# Design review: an antibody Fv against a Bacillota spore coat protein

A glutamate flanked by lysines and an exposed phenylalanine marks the helical site on this target, a spore coat protein from Bacillota.

Target sequence: MLTEQEIMNNALKEMLFHEESMAKKYAHLSQQIHDPKLKQMLKEMEQGARNHYNTLTQTMSKFSIV

Starting Fv: VH: QVQLQQSGPRLVRPSQTLSLTCAISGDSISAGRIYWSWIRQSPSRGLEWLGRTGYYDVFHNDYAVSVKSRITVNPDTSRNQFTLQLNSVTPEDTALYYCARLTHTPGLYAFDYWGQGTLVTVSS VL: QSALTQPASVSGSPGQSITISCTGTSSDVRDLLFLSWYQQHPDKAPKVLLYDVNKRPSGVSSRFSGSKSGNTASLTISGLQAEDQADYHCSSHANMNTQVFGGGTKLTVL

Predicted structure:
């Protein structure tokens, strides 16, 4: 039976992985797109995923997630 | 069982390109949640992470700032291996080079398999 | 000079317990996220000893334990044995793109 802390640890780490994956995918797609407006939108989405990643790491640190 | 087998030259002249290969058995280079990494070790610097490649629908690479301008990590899916290329080497690049697998999952986040190491000397 | 600071050397006698520290000094590593420990015997590749601060892979003795408090992680080896004489490295996630290793600690068993 998982404790509440273990559930939080697993969920936050999994969300961190998904934000990393999305950031990498947006970055790759933005490199392939030549339309300036779409390229810029994809770069902004990448930055959003990187910001979420940083928020998750700060949250994990604040709540002693290991 | 996962095994990482390294190969490549052990002596490289300054200004040339250091090139090493890591062959993977027991796993796929395109496995999800895995980073295939290069790490080197010297008495003065200890273990130093250099860079990695990981698969997220295509291969993505990350490099240490200290070598970013000179390093390339190339995955090869047909041979199930990945290479390190380090350009414009100097004697300060003399080190024992390792490849390693970084598992990146909620249940395990560590370099769990390592190659045997290749001592590369950069000298005239 | 690594952002993860370890003592250069530690020694102990057979049967004693010893502790090796790993301290994060920069904002990227201060929280010791995904902290792992590696044992390296002479002329051998490093081997993962602990991950996620205190979890042991299969085949690693329960004499090895880990903890974290503030910006410092600790590896404790109880019941010290001659075979424990090795180098010990910590590693942490630094940011989305990078990993960092500590400078390493040489353990001598006297």
């Amino acid at each position: 039976m998982l404790t509440e802390q273990e559930i939080m640890n697993n969920a936050l780490k999994e969300m961190l992985f998904h934000e990393e994956s999305m950031a990498k995918k947006y970055a790759h797609l933005s490199q392939q797109i030549h339309d300036p407006k779409l390229k810029q939108m994809l770069k902004e989405m990448e930055q959003g995923a990187r910001n979420h990643y940083n928020t998750l790491t700060q949250t994990m640190s604040k709540f002693s997630i290991v | 069982q996962v095994q990482l087998q390294q190969s490549g030259p052990r002596l490289v002249r300054p200004s040339q390109t250091l090139s090493l290969t890591c062959a993977i058995s027991g796993d796929s280079i395109s496995a999800g949640r895995i980073y295939w990494s290069w790490i080197r070790q010297s008495p003065s610097r200890g273990l130093e992470w250099l860079g990695r490649t990981g698969y997220y629908d295509v291969f993505h690479n990350d490099y240490a700032v200290s070598v970013k301008s000179r390093i390339t990590v190339n995955p090869d899916t047909s041979r199930n291996q990945f290479t390190l290329q380090l350009n414009s080497v100097t004697p300060e690049d003399t080190a024992l080079y390792y490849c390693a697998r970084l598992t990146h999952t909620p249940g395990l986040y560590a370099f769990d398999y390592w190659g045997q190491g290749t001592l590369v000397t950069v000298s005239s | 000079q690594s952002a993860l600071t370890q003592p250069a050397s530690v020694s102990g006698s057979p049967g004693q317990s010893i502790t090796i520290s790993c301290t994060g000094t920069s904002s990227d590593v201060r929280d010791l996220l995904f902290l792992s420990w590696y044992q390296q015997h002479p002329d051998k590749a490093p081997k993962v000893l602990l991950y996620d601060v205190n979890k042991r892979p299969s085949g690693v003795s329960s004499r090895f334990s880990g903890s974290k408090s503030g910006n410092t992680a600790s590896l404790t080896i109880s019941g010290l044995q001659a075979e424990d004489q090795a180098d010990y490295h910590c590693s942490s996630h630094a940011n989305m793109n990078t990993q960092v290793f500590g400078g390493g600690t040489k353990l001598t068993v006297l």

All structures and binding outcomes here come from computation, and none from experiment. Numbering runs sequentially along each chain, not by an antibody scheme. Binder residues carry VH or VL, and all others belong to the target.

The glutamate is E20. At the start, it forms a salt bridge with VH R52 and hydrogen bonds with VH Y35, VH Y56 and VH H104. Each variant is made from the baseline, the best design so far, and compared with it.

## VH R33Y

VH R33, in CDR-H1, forms a salt bridge with E14 and rests against F17. With tyrosine in its place, the Fv is predicted to bind far worse, and the swap is dropped. No reliable pose emerges. A ring could still lie against F17, so the lost charge pairing is the likelier cause.

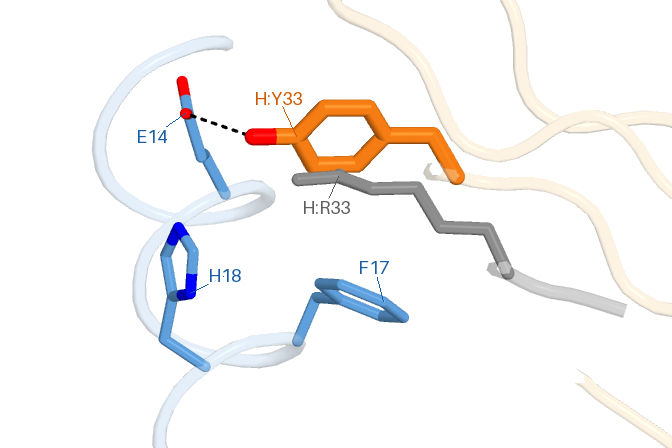
VH R33Y, with the old side chain in gray, the new one in orange, and target E14, F17 and H18 in blue. Throughout, dashed lines are the polar contacts of just the one model drawn; the discussion ignores those that don't recur across predictions.

## VH D57G

VH D57, in CDR-H2, lies against K25 and pairs with its charge. Glycine here probably impairs binding severely, so aspartate stays. The variant cannot be placed with confidence. Glycine removes the acid and frees the backbone, and either change could be responsible.

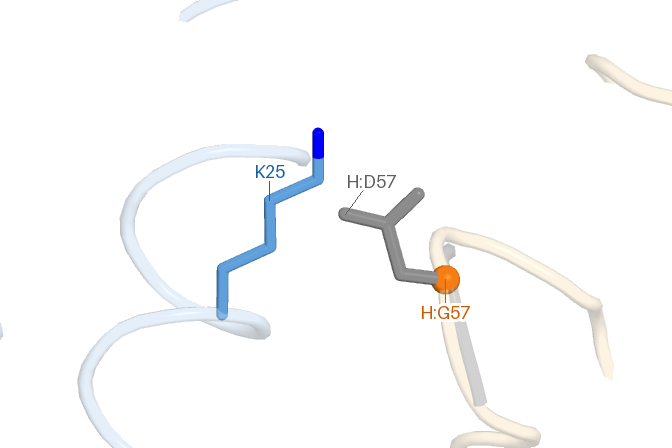
VH D57G laid onto the earlier design's pose, beside target K25.

## VH R52P

VH R52, also in CDR-H2, bridges to E20 while sitting near the like charge of K24. Swapping it for proline sharply lowers predicted affinity, and the baseline stands. The pose becomes uncertain. Losing the salt bridge, perhaps along with the local backbone shape, presumably outweighs any relief from repulsion.

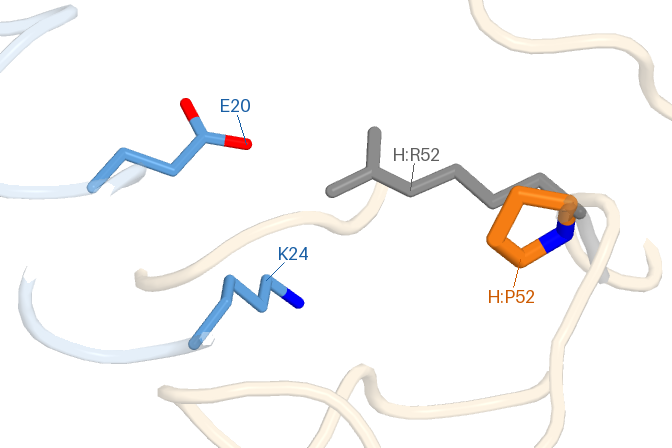
VH R52P laid onto the earlier design's pose, with target E20 and K24.

## VH Y56K

In CDR-H2, VH Y56 spreads across F17, S21, K24 and K25 and hydrogen-bonds to E20. Against the baseline, lysine here is expected to lose on binding, and it is not kept. There is no dependable pose to inspect, but a positive charge plausibly sits badly beside the target's lysines.

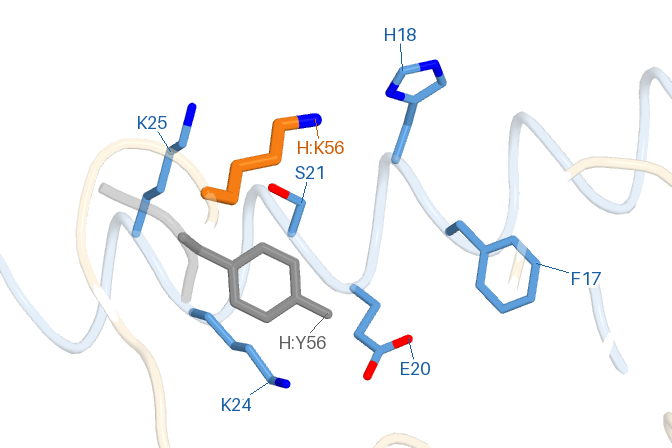
VH Y56K among target F17, H18, E20, S21, K24 and K25.

## VL Q99E

VL Q99 belongs to CDR-L3 but has no lasting contact with the target. When you put glutamate there, computed affinity roughly holds, and the baseline is unchanged. The new acid finds no partner either, which may explain the tie. Nearby, VL H93 stops packing against Y53 at no evident cost.

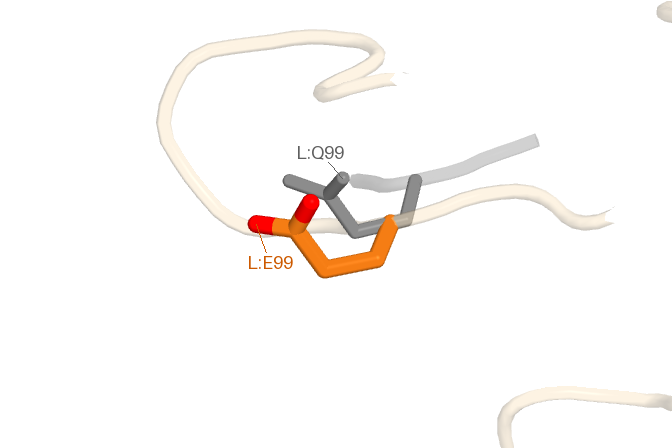
VL Q99E, with no target residue close enough to draw.

## VL D31G

VL D31, in CDR-L1, touches S61 and hydrogen-bonds to it. With glycine in place, the Fv is modelled to bind about the same, so the swap is set aside. Glycine only grazes S61, and VL M96 loses contact with A23. VL K68 gains a hydrogen bond to the I65 backbone, while VL K55 approaches the like charge of K13. These shifts may offset one another.

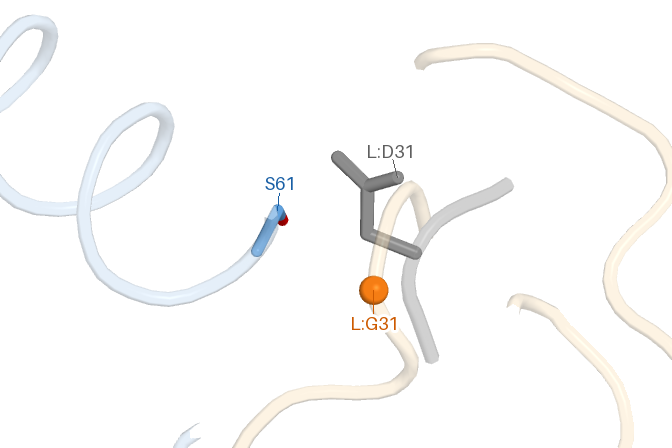
VL D31G next to target S61.

## VH H104K

In CDR-H3, VH H104 leans on F17 and hydrogen-bonds to E20. Lysine probably makes little difference to binding, as modelled, and histidine stays. The lysine forms a salt bridge with E20 but gives up F17, which looks like an even trade of packing for charge pairing.

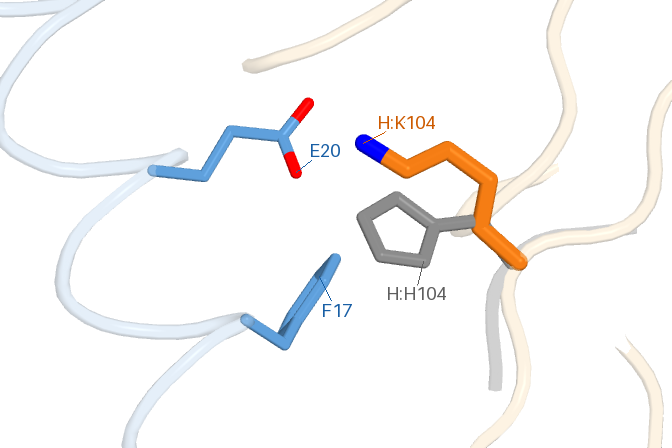
VH H104K with target F17 and E20.

## VH Y56L

This swap puts leucine in place of the CDR-H2 tyrosine that covers F17, S21, K24 and K25 and hydrogen-bonds to E20. It raises predicted affinity and becomes the baseline. Leucine keeps only S21 and K24, and VL L33 loses contact with M60. The contacts alone do not explain the gain, though a smaller neutral side chain may fit more easily against the helix.

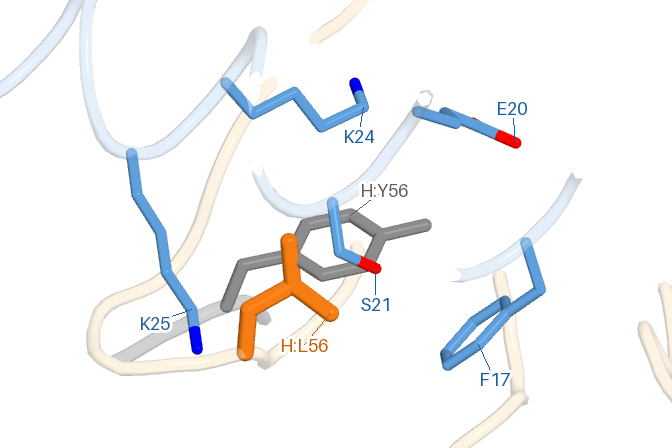
VH Y56L among target F17, E20, S21, K24 and K25.

## VL D52G

VL D52, in CDR-L2, makes a salt bridge with K13. Against the new baseline, glycine roughly ties on predicted binding and is not carried forward. The bridge disappears, leaving a faint contact with V66. This pair apparently contributes little, as often happens when water competes for both charges.

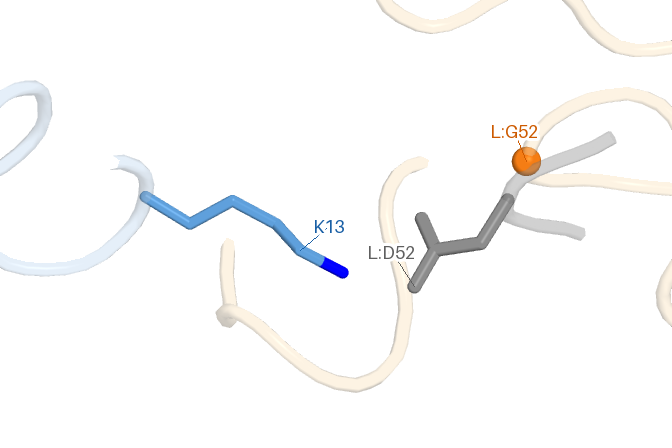
VL D52G beside target K13.

## VH D57G on the VH Y56L baseline

In this baseline, VH D57 still lies against K25 but lacks the salt bridge. When you put glycine there, predicted affinity falls steeply, and aspartate stays. Again no trustworthy pose results. Since the penalty persists with no bridge to lose, packing or the shape of CDR-H2 seems the better explanation.

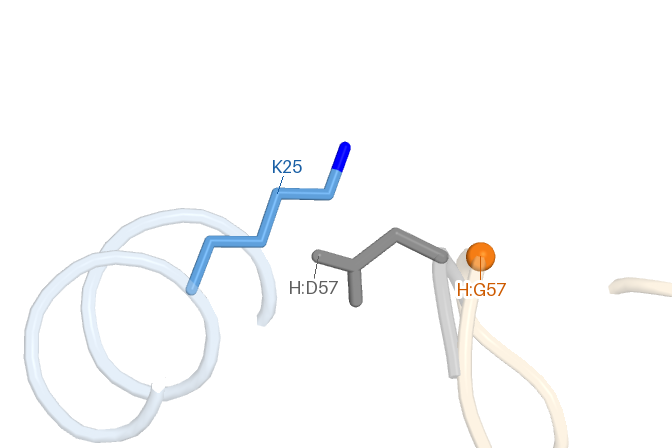
VH D57G overlaid on the earlier design's pose, near target K25.

## VH R33L

VH R33 still pairs with E14 and contacts F17 from CDR-H1. With leucine there, the Fv is expected to bind far worse, so arginine remains. The variant has no well-defined placement. Neither an aromatic nor an aliphatic side chain substitutes, which suggests that the position needs arginine's charge and reach.

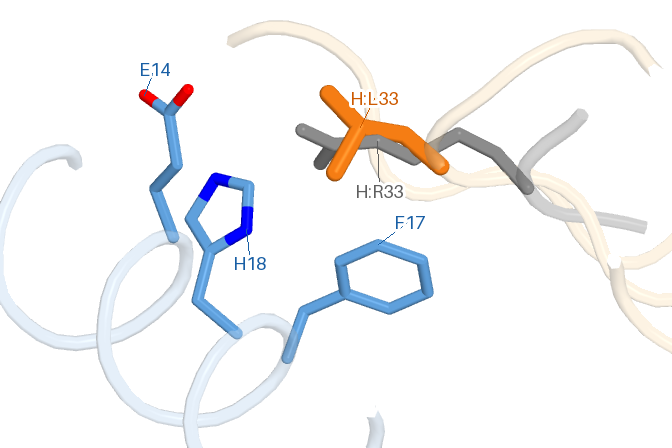
VH R33L with target E14, F17 and H18.

## VL D31E

Glutamate lengthens the CDR-L1 acid that touches and hydrogen-bonds to S61. The swap probably leaves binding much the same in the model, and it is not adopted. Both interactions survive. With glycine also tolerated, the S61 contact seems to matter little.

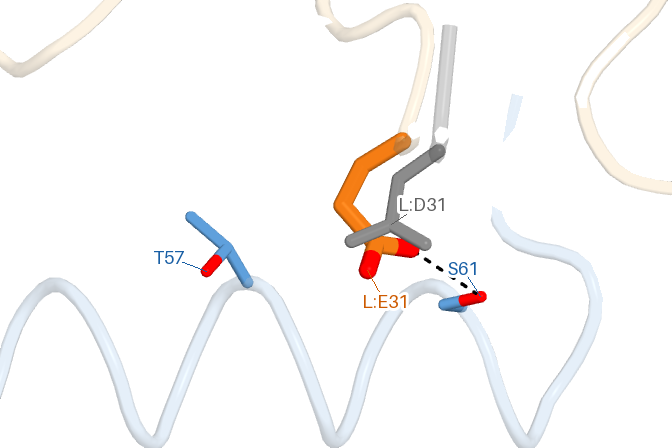
VL D31E near target T57 and S61.

## VH Y35L

VH Y35, in CDR-H1, offers its hydroxyl to E20. Swapping in leucine lowers computed affinity, so tyrosine is retained. Leucine makes no stable contact with the target, while VH D57 exchanges its packing against K25 for a salt bridge. The likely cost is the hydrogen bond to E20, which a shorter, nonpolar side chain cannot supply.

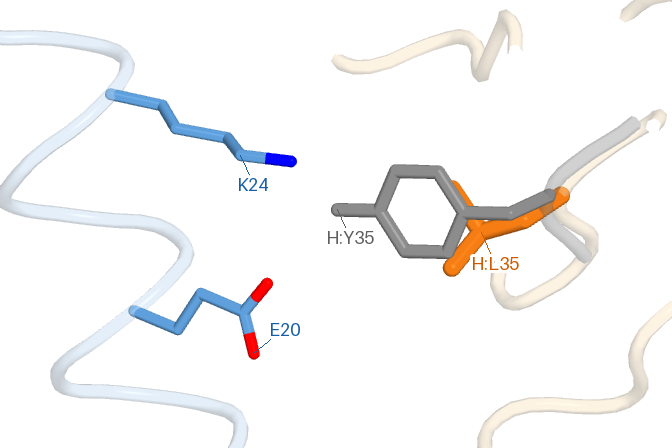
VH Y35L with target E20 and K24.

## VL M96P

From CDR-L3, VL M96 nestles among E20, A23, R50 and Y53. Against the baseline, proline is predicted to lose on binding, and it is discarded. It holds none of those contacts, although VL N97 now settles against E20. Methionine's long, flexible chain probably fills a space that proline cannot reach, and proline may also reshape the loop.

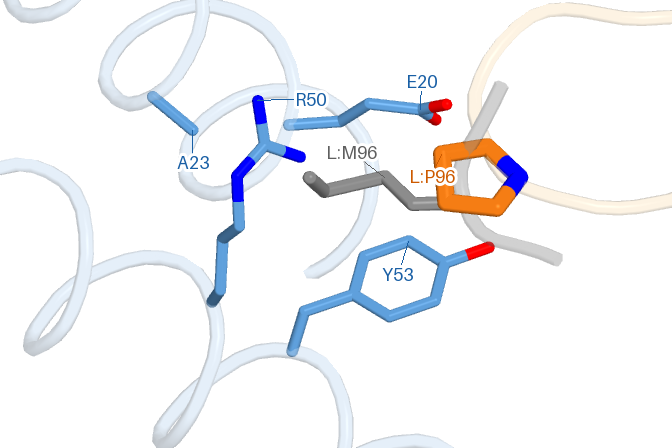
VL M96P among target E20, A23, R50 and Y53.

## VL N97D

Next along CDR-L3, VL N97 only brushes E20, K24 and R50 in the baseline. When you put aspartate there, modelled affinity rises, and the swap joins VH Y56L in the baseline. The acid forms salt bridges with K24 and R50. VH D57 also regains its bridge to K25, and VL M96 adds contact with K24. The gain plausibly comes from placing a negative charge between basic residues with almost no change in size.

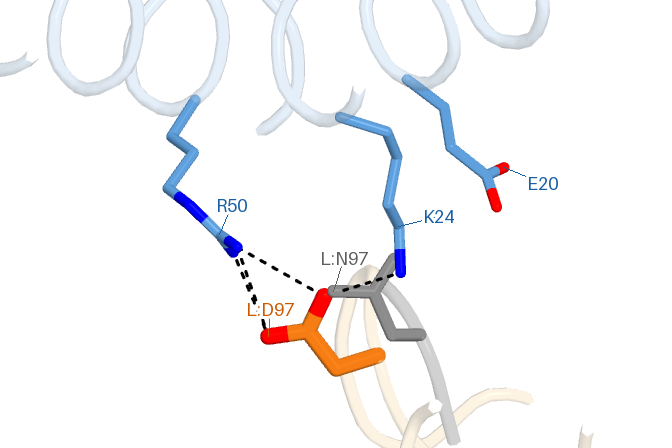
VL N97D with target E20, K24 and R50.

## VH H60F

VH H60, in CDR-H2, sits against K24 and H28. With phenylalanine in place, the Fv is predicted to bind better, and this variant becomes the baseline. The new ring contacts K24 alone. Elsewhere, VL F34 reaches M60, and framework residue VH D62 comes near the like charge of E20. A less polar ring may better suit the hydrocarbon stem of K24.

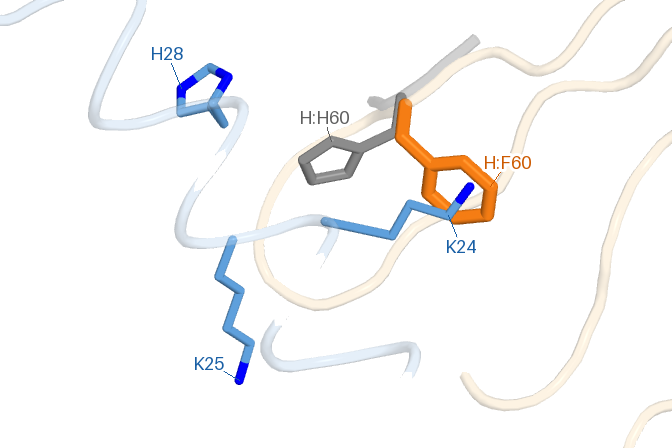
VH H60F beside target K24, K25 and H28.

## VH F60M

Methionine replaces the CDR-H2 phenylalanine that now rests on K24. The swap is expected to impair binding, so phenylalanine stays. Methionine touches K24, K25 and H28, but packing is lost between VH Y35 and E20, VH L56 and F17, and VH D57 and K25. A rigid ring may support those neighbours better than a flexible chain does.

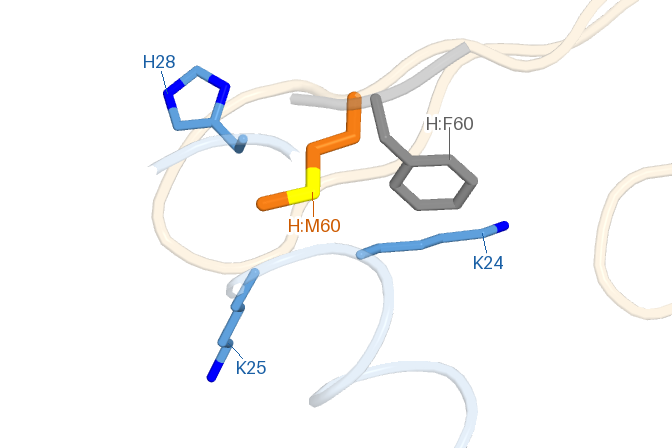
VH F60M with target K24, K25 and H28.

## VH L56Q

In the current baseline, VH L56 in CDR-H2 contacts F17, S21 and K24. Glutamine keeps predicted affinity about level, and leucine is retained. Glutamine leaves K24 but lies against F17 and S21, adding a hydrogen bond to the serine. VH D62 also moves clear of E20. The tie suggests that moderate size and neutrality matter more here than hydrophobicity.

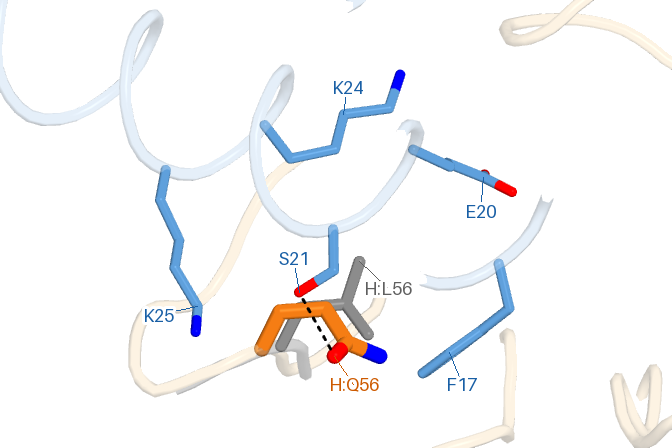
VH L56Q among target F17, E20, S21, K24 and K25.

## VH Y56L/H60F with VL N97D

The best design overall carries VH Y56L/H60F and VL N97D. It is predicted to bind far better than the starting Fv, though confidence in its modelled interface is only moderate.

Final Fv: VH: QVQLQQSGPRLVRPSQTLSLTCAISGDSISAGRIYWSWIRQSPSRGLEWLGRTGYLDVFFNDYAVSVKSRITVNPDTSRNQFTLQLNSVTPEDTALYYCARLTHTPGLYAFDYWGQGTLVTVSS VL: QSALTQPASVSGSPGQSITISCTGTSSDVRDLLFLSWYQQHPDKAPKVLLYDVNKRPSGVSSRFSGSKSGNTASLTISGLQAEDQADYHCSSHANMDTQVFGGGTKLTVL

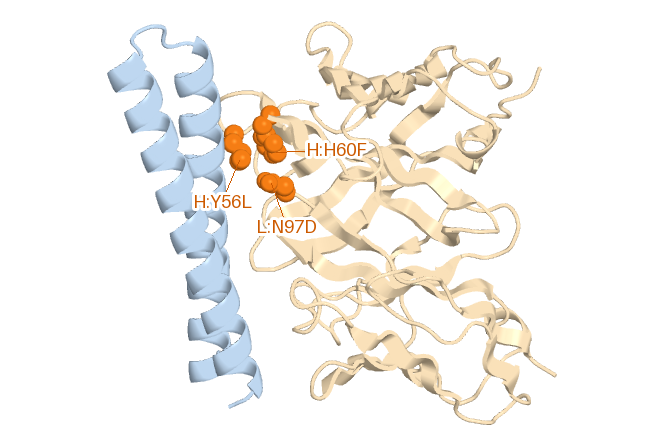
The whole final complex, with the target in pale blue, the binder in pale orange, and the VH Y56L/H60F and VL N97D side chains as orange spheres.

## What this target wants from a binder

The predictions favor matching the site's charges locally. The acidic residues call for arginine at VH 33 facing E14, and for arginine at VH 52 and tyrosine at VH 35 facing E20. The basic pair K24 and R50 calls for aspartate at VL 97.

Around these, the predictions favor a medium-sized neutral residue at VH 56, either leucine or glutamine, and phenylalanine at VH 60 against K24. They also favor keeping aspartate at VH 57 beside K25, and methionine at VL 96 between A23 and Y53. The evidence at VH 52, VH 57 and VL 96 comes only from proline or glycine swaps, so side-chain and backbone effects remain entangled there.

The changes to avoid are neutral replacements at VH 33, leucine at VH 35, lysine at VH 56, methionine in place of VH F60, and those proline and glycine swaps. VL 31, VL 52, VL 99 and VH 104 tolerate the swaps tried, without predicted gain. Touching more of the target is not enough by itself: at VH 56 and VH 60, the swaps that improve predicted binding narrow the side chain's own footprint.